The surface that the binder covers is a mixed one. Strands supply most of it, with helix and loop residues at the margins; oily side chains lie beside acidic ones, and stretches of exposed backbone offer hydrogen-bonding partners. It belongs to a GCN5-like N-acetyltransferase from Photobacterium sp., a member of a family that transfers acetyl groups from acetyl-coenzyme A.

Target sequence: MTQFTSERLLLERLVHSVSDASKAQLIAQIPSLLEADVVENLPPYFHAIDSEAKAVRWLDRMLSESELFLVRQKHGDDLMGFLFVSPDPAGEVHIGYLLGKAHWRKGYAFELLQRFISYAQTRDEWKVLIGGVEVSNTASSNLLTKLGFAPQQSSKGVVFYRYSLD

The binder is a nanobody, a single antibody domain that reaches its target mainly through three loops, CDR1, CDR2 and CDR3. Residues are numbered sequentially along each chain.

Starting binder sequence: QVQLVESGGGLVQAGGSLRLSCAASGFIDSFYSMHWYRQAPGKEREWVAAIYWISGTTHYADSVKGRFTISRDNAKNTVYLQMNSLKPEDTAVYYCNVRVIKAAGLITDYWGQGTQVTVSA

Backbone model:
Amino acid sequence: MTQFTSERLLLERLVHSVSDASKAQLIAQIPSLLEADVVENLPPYFHAIDSEAKAVRWLDRMLSESELFLVRQKHGDDLMGFLFVSPDPAGEVHIGYLLGKAHWRKGYAFELLQRFISYAQTRDEWKVLIGGVEVSNTASSNLLTKLGFAPQQSSKGVVFYRYSLD
Amino acid sequence: QVQLVESGGGLVQAGGSLRLSCAASGFIDSFYSMHWYRQAPGKEREWVAAIYWISGTTHYADSVKGRFTISRDNAKNTVYLQMNSLKPEDTAVYYCNVRVIKAAGLITDYWGQGTQVTVSA
């Protein structure tokens, strides 16, 4: 089981073999995490996840499309968010994340991604991390720059930020 | 919605050449990459080649290096796979895959229906 910690966070990779009890506990927390403000600018399939049945379908989709990491408080069971990790066979790894609204502007995104970069260095097949950011999203641009990502050429209003893992 | 149409498959003798095309259409905000995969009868699908849209960087599976070349035509949203020095073990259905970046850096994969390549001894 892959899990690792930062100063305040526990990151845990969710696998299909996770126990039914653990999955049920996770599903119960998803509707309140994916509230309207959190998902406003995300794709439609993130919206209106307001029941456990919908949360099951949403979670199954995320697990099928990515390596999914849970973001929790280090010393508790509180689910704070998700990290979505989508490697390809050539070693380019796309990342995305979300945090519940209660956890915004507390340095958690920087802490989360900084720790994840250290984990990513241990993955031999992973060569580069990629984050796509809309040009108007200066908060995300500043965050990735502080983490050591470098901007590449933009395309149609999206700038791709790269972090070489060597 | 993205739609992918592969073409250019067929029957060819060993040592021969084919060029596959994958044309993407529909509403596409940001391409990230295109890949070729193949699946031979009774085998699992295997990755063949990739091209990254922004950088133009290409990658190949070891089994096809030096024989296959992936390229693109940005104006037509089309990717090509030039297959030279074909061997019977290259016989497979070839699939095009496109990775598209969605809002918030998430990605979605789209797949074509495939095109058959048959290499006779």
């Amino acid at each position: 089981m892959t899990q690792f910690t930062s100063e305040r966070l526990l990151l845990e990779r969710l696998v299909h073999s996770v126990s039914d009890a653990s999955k049920a506990q996770l599903i119960a927390q998803i509707p309140s995490l994916l509230e309207a403000d959190v998902v406003e600018n995300l794709p439609p399939y993130f919206h209106a996840i307001d029941s456990e049945a919908k949360a099951v379908r949403w979670l199954d989709r995320m697990l099928s499309e990515s390596e999914l990491f849970l973001v929790r408080q280090k010393h508790g069971d509180d689910l704070m968010g998700f990290l979505f990790v989508s490697p390809d066979p050539a070693g380019e790894v796309h990342i995305g994340y979300l945090l519940g609204k209660a956890h915004w502007r507390k340095g958690y995104a920087f802490e989360l991604l900084q720790r994840f970069i250290s984990y990513a260095q241990t993955r031999d097949e992973w060569k580069v991390l990629i984050g796509g950011v809309e040009v108007s999203n200066t908060a995300s641009s500043n965050l990735l720059t502080k983490l050591g990502f470098a901007p590449q050429q933009s395309s149609k209003g999206v700038v791709f930020y790269r972090y070489s893992l060597d | 919605q993205v739609q992918l149409v592969e073409s250019g498959g067929g029957l060819v003798q060993a040592g021969g050449s084919l060029r596959l095309s994958c044309a993407a259409s529909g509403f596409i905000d940001s391409f990230y990459s295109m890949h070729w995969y193949r699946q031979a009868p009774g085998k699992e699908r295997e990755w063949v080649a990739a091209i990254y849209w922004i950088s133009g960087t290409t990658h190949y599976a070891d089994s096809v290096k030096g024989r296959f070349t992936i390229s693109r035509d940005n104006a037509k949203n089309t990717v090509y796979l030039q297959m030279n020095s074909l061997k019977p073990e290259d016989t497979a259905v070839y699939y095009c895959n496109v990775r598209v970046i969605k809002a918030a850096g998430l990605i979605t994969d789209y797949w074509g229906q495939g095109t058959q390549v048959t290499v006779s001894a």

In the starting model, the binder's CDR1 and CDR2 lie over the target's Asp88, Glu92, Gln153, Ser155 and Phe160, while CDR3 runs past His94 to Pro43, Phe46 and Phe84. Every structure here is a model, and every verdict on binding is computed from how a structure predictor rates the interface; nothing is measured. Each mutant is built on the best design so far.

The first mutant has proline in place of Tyr32 in CDR1 and leucine in place of Ile54 in CDR2. Next to the starting design, it is predicted to bind the target worse. Tyr32 had hydrogen-bonded to the target's Glu92 and lain against His94, Ile130 and Phe160; Ile54 had touched Gln153, Ser155 and Phe160. The mutant's placement is too uncertain to show which contacts survive. Proline cannot replace tyrosine's polar, aromatic side chain, which may contribute, but the two changes are not separated. The start remains the best design so far.

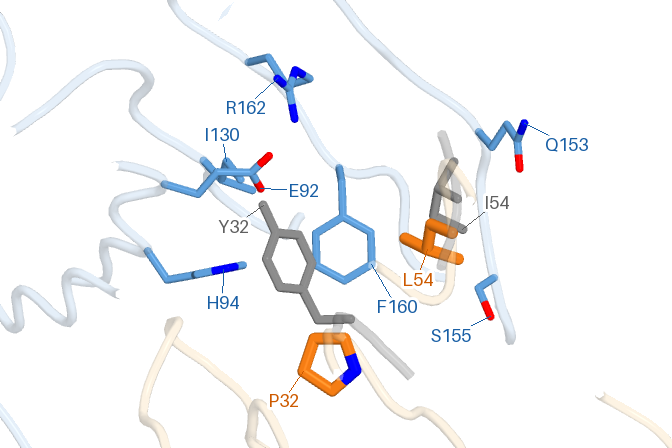
Proline in place of Tyr32 and leucine in place of Ile54, with the old side chains in gray, the new ones in orange and target residues including Glu92, His94 and Phe160 in blue. Here and below, any dashes link polar atoms that lie close in one sampled model; the text follows the consensus of the predictions, so the two can differ.

The next mutant changes CDR3 three times: glutamine in place of Arg99, tyrosine in place of Ala103 and arginine in place of Leu106. According to the prediction, it binds the target far worse than the best design so far. Arg99 had hydrogen-bonded to the backbone of the target's Pro87 and rested on Asp88, and Leu106 had sat among Pro43, Phe46 and Phe84; Ala103 made only slight contact. Again the model gives no trustworthy placement. A charged arginine is probably a poor substitute for leucine among oily neighbors, though the blame cannot be divided. The start is kept.

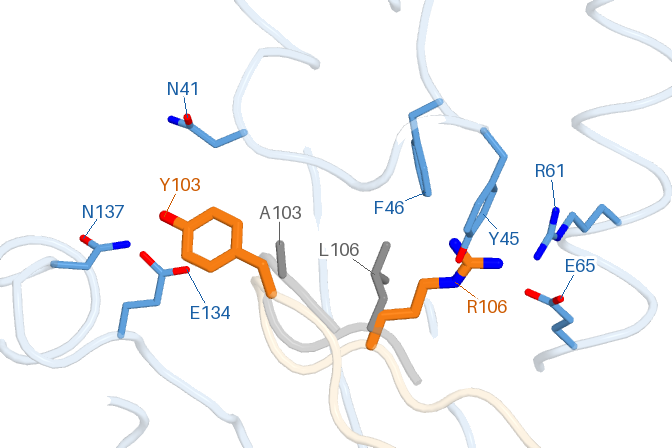
Tyrosine in place of Ala103 and arginine in place of Leu106, laid onto the earlier design's pose, near the target's Asn41, Tyr45, Phe46 and Glu65.

Position 32 now receives alanine in place of Tyr32, together with valine in place of Ile107 in CDR3. The predicted interaction gains strength over the best design so far, and this mutant takes its place. Ala32 has no steady contact with the target, so Tyr32's former contacts are not replaced there. Val107 exchanges Ile107's contact with His94 for a backbone hydrogen bond with Glu65 and packing on Ser86, and the binder's Phe31 now meets Phe160. These new contacts may outweigh the lost ones, but the pair of changes leaves their shares unknown.

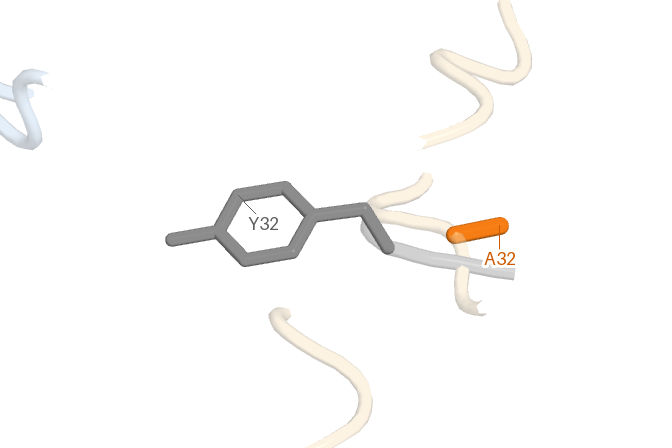
Alanine in place of Tyr32, with the old binder laid onto the new pose and no target residue close enough to be drawn.

The following mutant carries leucine in place of Ile54 and arginine in place of Ile101, the latter in CDR3. The modelled interaction with the target again gains strength, and the mutant becomes the best design so far. Leu54 moves from Phe160 to Gln153. Ile101 had touched only His94; Arg101 keeps that contact, adds Ile130 and Phe160, and forms a salt bridge with the target's Glu92. Opposite charges offer a plausible reason for the gain, although Leu54 may share in it.

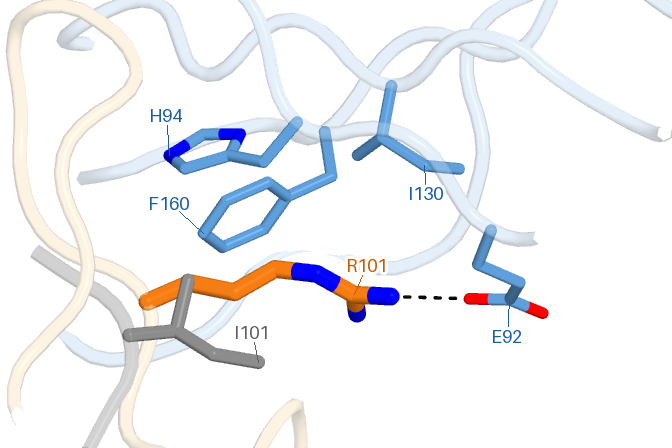
Arginine in place of Ile101, near the target's Glu92, His94, Ile130 and Phe160.

Two CDR3 arginines are changed next, with methionine in place of Arg99 and glycine in place of Arg101. The predicted consequence for binding is severe impairment, and the best design so far stays as it was. Met99 still touches Asp88 but loses the hydrogen bond to the backbone of Pro87. Gly101 loses the salt bridge to Glu92 and nearly all contact with His94 and Phe160. Both changes remove positive charge facing target acids, a likely cost that the mutant cannot assign to either position.

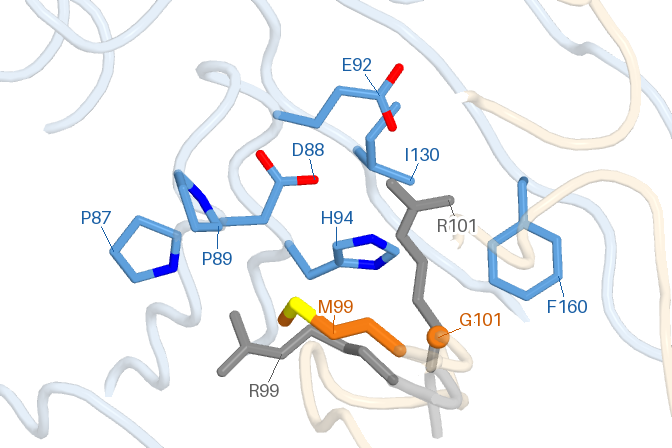
Methionine in place of Arg99 and glycine in place of Arg101, near the target's Pro87, Asp88, Glu92 and His94.

Here tyrosine stands in place of Phe31 in CDR1 and asparagine in place of Gly105 in CDR3. Should both be adopted, the target is expected to be held much more weakly, so neither is carried forward. Tyr31 keeps contact with Gln153 and Phe160 but loses Ser154 and Ser155. Gly105 had made a backbone hydrogen bond to the target's Ser86; Asn105 does not, and only grazes Pro43 and His94. The missing backbone bond may matter, but the changes came together.

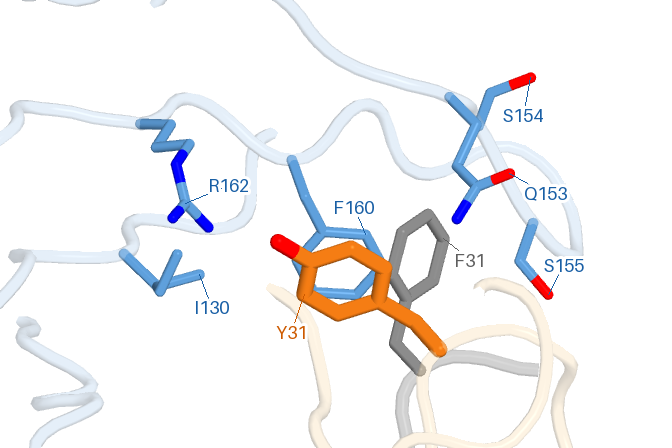
Tyrosine in place of Phe31, near the target's Gln153, Ser154, Ser155 and Phe160.

Leucine in place of Phe31 is now paired with phenylalanine in place of Tyr52 in CDR2. Next to the best design so far, this mutant is predicted to bind about equally well, and it is not carried forward. Leu31 keeps Ser155 and Phe160 but gives up Gln153 and Ser154. Phe52 retains Ala90 and Glu92 but, lacking tyrosine's hydroxyl, loses the hydrogen bond to Asp88. The binder's His35 now hydrogen-bonds to Asp88, which may compensate.

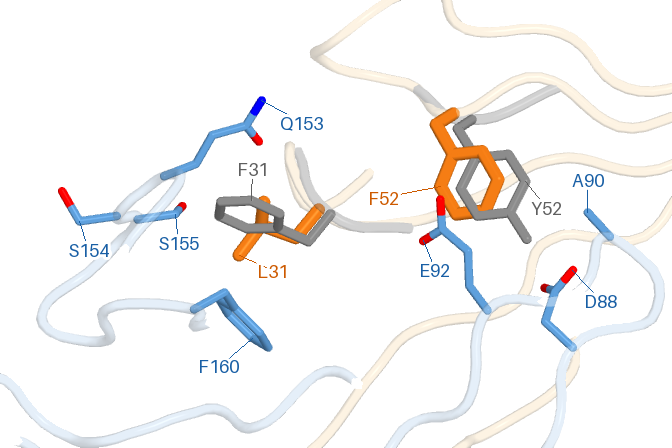
Leucine in place of Phe31 and phenylalanine in place of Tyr52, near the target's Asp88, Glu92, Ser155 and Phe160.

The next changes are lysine in place of Phe27 in CDR1 and methionine in place of Gly105. According to the prediction, this mutant binds worse than the best design so far, which is retained. Phe27 had rested on the target's Lys156; Lys27 has no steady contact, as might be expected of two like charges. Met105 touches many residues, among them Leu42, Phe46 and Phe84, and trades its backbone hydrogen bond to Ser86 for one to His94. More contact does not bring a better verdict here, and the contacts do not settle why.

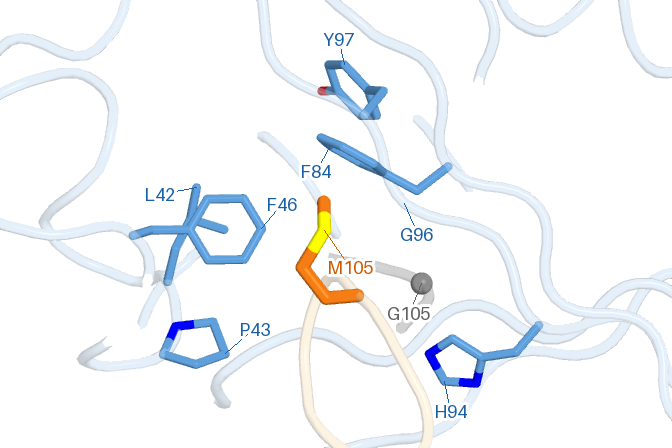
Methionine in place of Gly105, near the target's Leu42, Phe46, Phe84 and His94.

A single change follows in CDR3, proline in place of Ala104. The predicted interaction gains strength, and this mutant becomes the best design so far. Ala104 had touched Phe46; Pro104 makes only light contact with Phe84, Ile95, Gly96 and Gly132. Elsewhere Leu54 regains Phe160, while Arg101 loses its salt bridge to Glu92. Since the direct contacts are slight, proline's rigidity may be what helps, by steadying the loop.

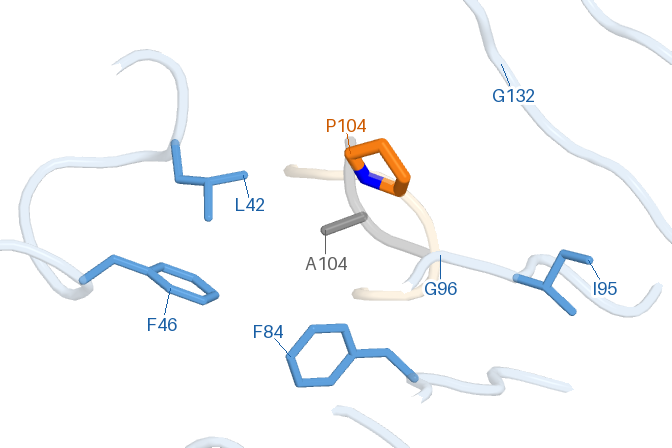
Proline in place of Ala104, near the target's Phe46, Phe84, Ile95 and Gly132.

Three changes come together next: isoleucine in place of Phe31, serine in place of Leu54 and tryptophan in place of Leu106. The modelled interaction with the target loses strength, and the best design so far stands. Ile31 has no steady contact, and Ser54 only grazes Gln153. Trp106 still touches Phe46 and Phe84 but gives up Met62 and Glu65. The whole pose shifts, and backbone hydrogen bonds from Gly105 and Val107 vanish. Tryptophan's bulk may contribute to the shift, but no single change can be blamed.

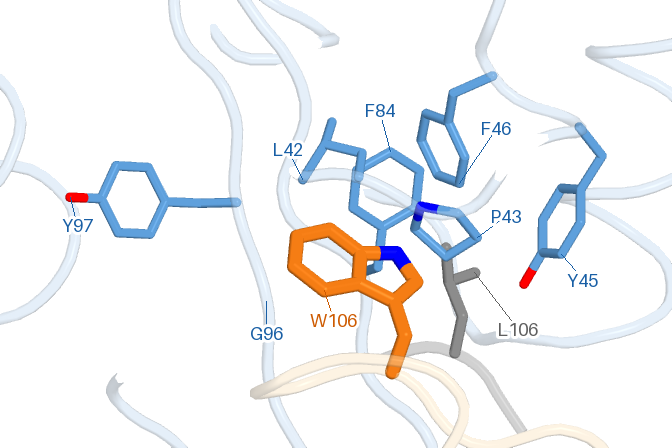
Tryptophan in place of Leu106, near the target's Leu42, Pro43, Phe46 and Phe84.

This CDR3 mutant has leucine in place of Pro104, proline in place of Gly105 and serine in place of Leu106. The predicted effect on binding is severe impairment, and the changes are dropped. Leu104 packs on Leu42, Phe46, Phe84 and Gly96. Pro105 keeps the backbone hydrogen bond to Ser86 but loses the one with Ile95. Ser106 hydrogen-bonds to Tyr45 and Glu65 yet abandons Phe46, Met62 and Phe84. Small, polar serine probably fills this oily site poorly, though its share of the loss is unknown.

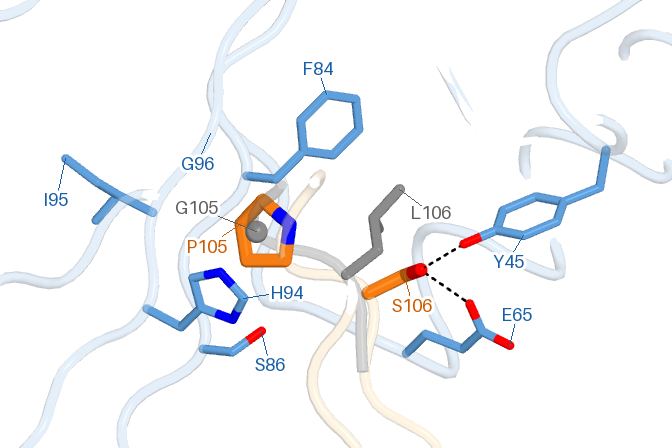
Proline in place of Gly105 and serine in place of Leu106, near the target's Tyr45, Glu65, Ser86 and Ile95.

Now tyrosine stands in place of Phe31, tyrosine in place of Arg101 and proline in place of Lys102. Should all three be adopted, the target is expected to be held more tightly, and they are carried forward as the best design so far. Tyr31 keeps Phe160 but loses Ser155 and Val158. Arg101 had by now been touching only Phe160; Tyr101 meets His94 instead. Pro102, like Lys102, makes only faint contact. An aromatic ring suits His94, but the contacts do not clearly explain the gain.

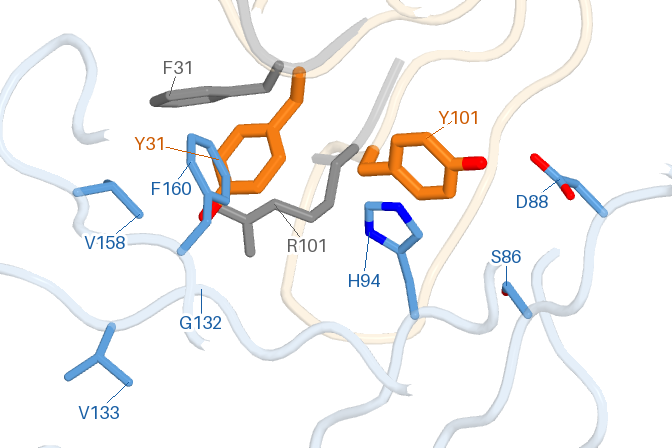
Tyrosine in place of Phe31 and tyrosine in place of Arg101, near the target's Asp88, His94, Val158 and Phe160.

Threonine in place of Arg99 is tested alone. Next to the best design so far, this mutant is predicted to bind worse, and Arg99 stays. Arg99 had hydrogen-bonded to the backbone of Pro87 and packed on Asp88; Thr99 has no steady contact with the target. Tyr101 gains a hydrogen bond to His94, but His35 loses Asp88 and Tyr52 loses Ala90. The shorter, uncharged side chain probably cannot do arginine's work beside an acid.

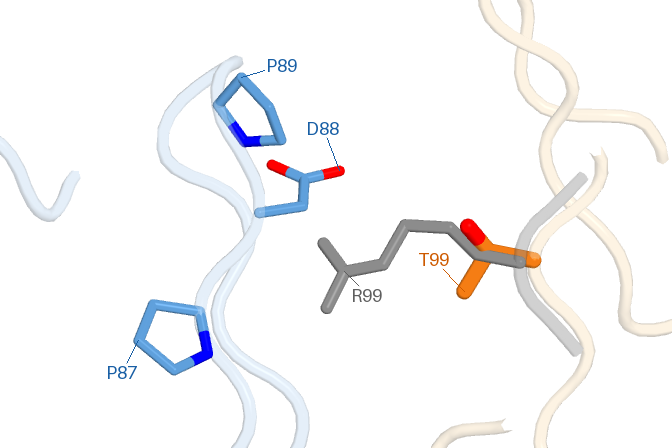
Threonine in place of Arg99, near the target's Pro87, Asp88 and Pro89.

The next mutant has aspartate in place of Leu54 and leucine in place of Pro104. According to the prediction, it binds far worse than the best design so far, which is kept. Leu54 had packed on Gln153, Ser155 and Phe160; Asp54 has no steady contact. Leu104 touches Tyr97 and gains a backbone hydrogen bond with Gly132, while those from Gly105 to Ser86 and from Val107 with Glu65 disappear. A charged aspartate is likely unsuited to packing on Phe160, but Leu104 may also do harm.

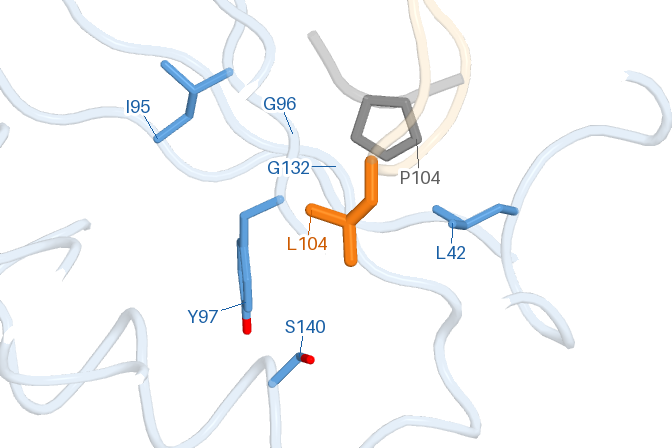
Leucine in place of Pro104, near the target's Leu42, Gly96, Tyr97 and Gly132.

Tyrosine in place of Ala32 restores the original residue there, alongside lysine in place of Tyr101. The predicted interaction loses strength against the best design so far, and neither change is kept. Tyr32 finds no steady contact in this setting. Lys101 keeps His94 and forms a salt bridge with Asp88, as does Arg99, but Asp29 loses its packing on Lys156 and Tyr52 its contact with Ala90. The added salt bridges do not rescue the verdict, perhaps because of those losses.

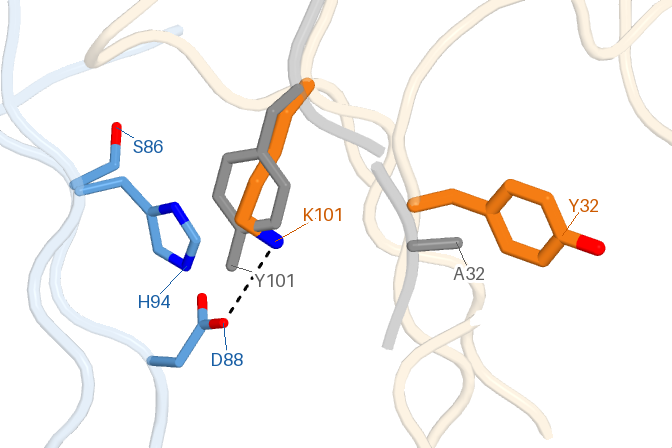
Lysine in place of Tyr101 and tyrosine in place of Ala32, near the target's Ser86, Asp88 and His94.

Arginine in place of Tyr101 is combined with phenylalanine in place of Pro102. The modelled interaction with the target loses strength, and the best design so far is unchanged. Arg101 keeps His94 and gains a salt bridge with Asp88, while Phe102 packs on Tyr45. Asp29 again loses its packing on Lys156, and Tyr52 its contact with Ala90. The new contacts do not explain the poorer verdict; those lost elsewhere may.

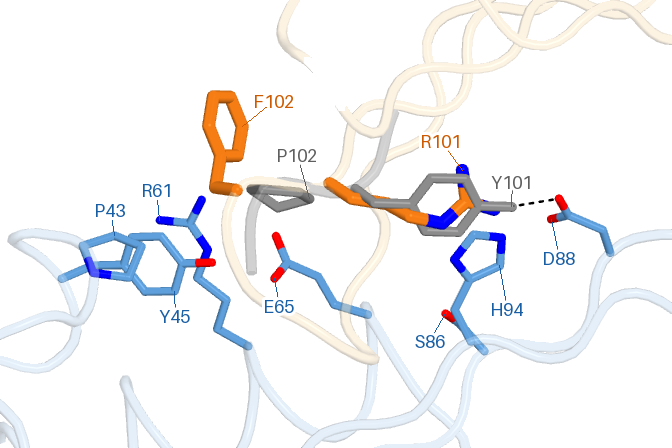
Arginine in place of Tyr101 and phenylalanine in place of Pro102, near the target's Tyr45, Glu65, Asp88 and His94.

The overall best is therefore the mutant that brought in Tyr31, Tyr101 and Pro102, on top of Ala32, Leu54, Pro104 and Val107. It is predicted to bind far better than the start.

Final binder sequence: QVQLVESGGGLVQAGGSLRLSCAASGFIDSYASMHWYRQAPGKEREWVAAIYWLSGTTHYADSVKGRFTISRDNAKNTVYLQMNSLKPEDTAVYYCNVRVYPAPGLVTDYWGQGTQVTVSA

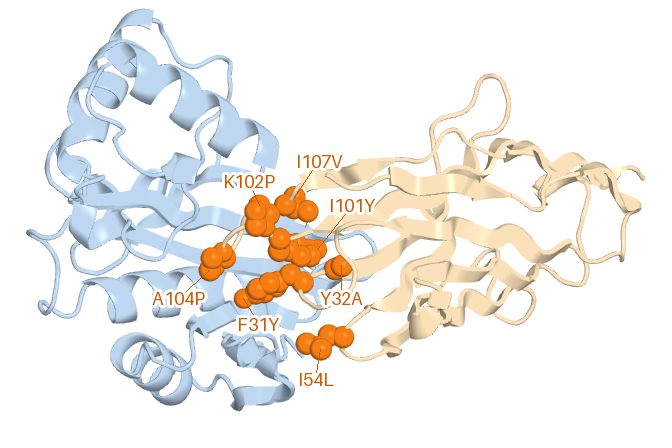
The whole final complex, with the target in pale blue, the binder in pale orange and the side chains that differ from the start as orange spheres.

What this target wants, as far as the predictions favor anything, is a binder that meets its acids, its oily patches and its exposed backbone together. Arg99 is the clearest polar anchor, serving Pro87 and Asp88: threonine alone weakens the predicted binding, and glutamine and methionine appear only in poorer mutants. Position 106 favors leucine, set among Phe46, Met62 and Phe84; arginine, tryptophan and serine all occur in losing combinations. Position 54 favors an oily side chain over serine or aspartate, with the same reservation. Gly105 is best left alone, since asparagine, methionine and proline each accompany a loss, and Val107 offers a useful backbone bond with Glu65. Pro104 is supported by a change made alone. Position 101 depends on its surroundings: arginine accompanies a gain in one setting and a loss in another, and tyrosine facing His94 is the final choice. Position 31 tolerates several residues that touch Phe160, so its preference remains open. The things to avoid are charge or polarity in the oily sites, loss of Arg99, and the assumption that an added salt bridge or a larger contact area must improve binding.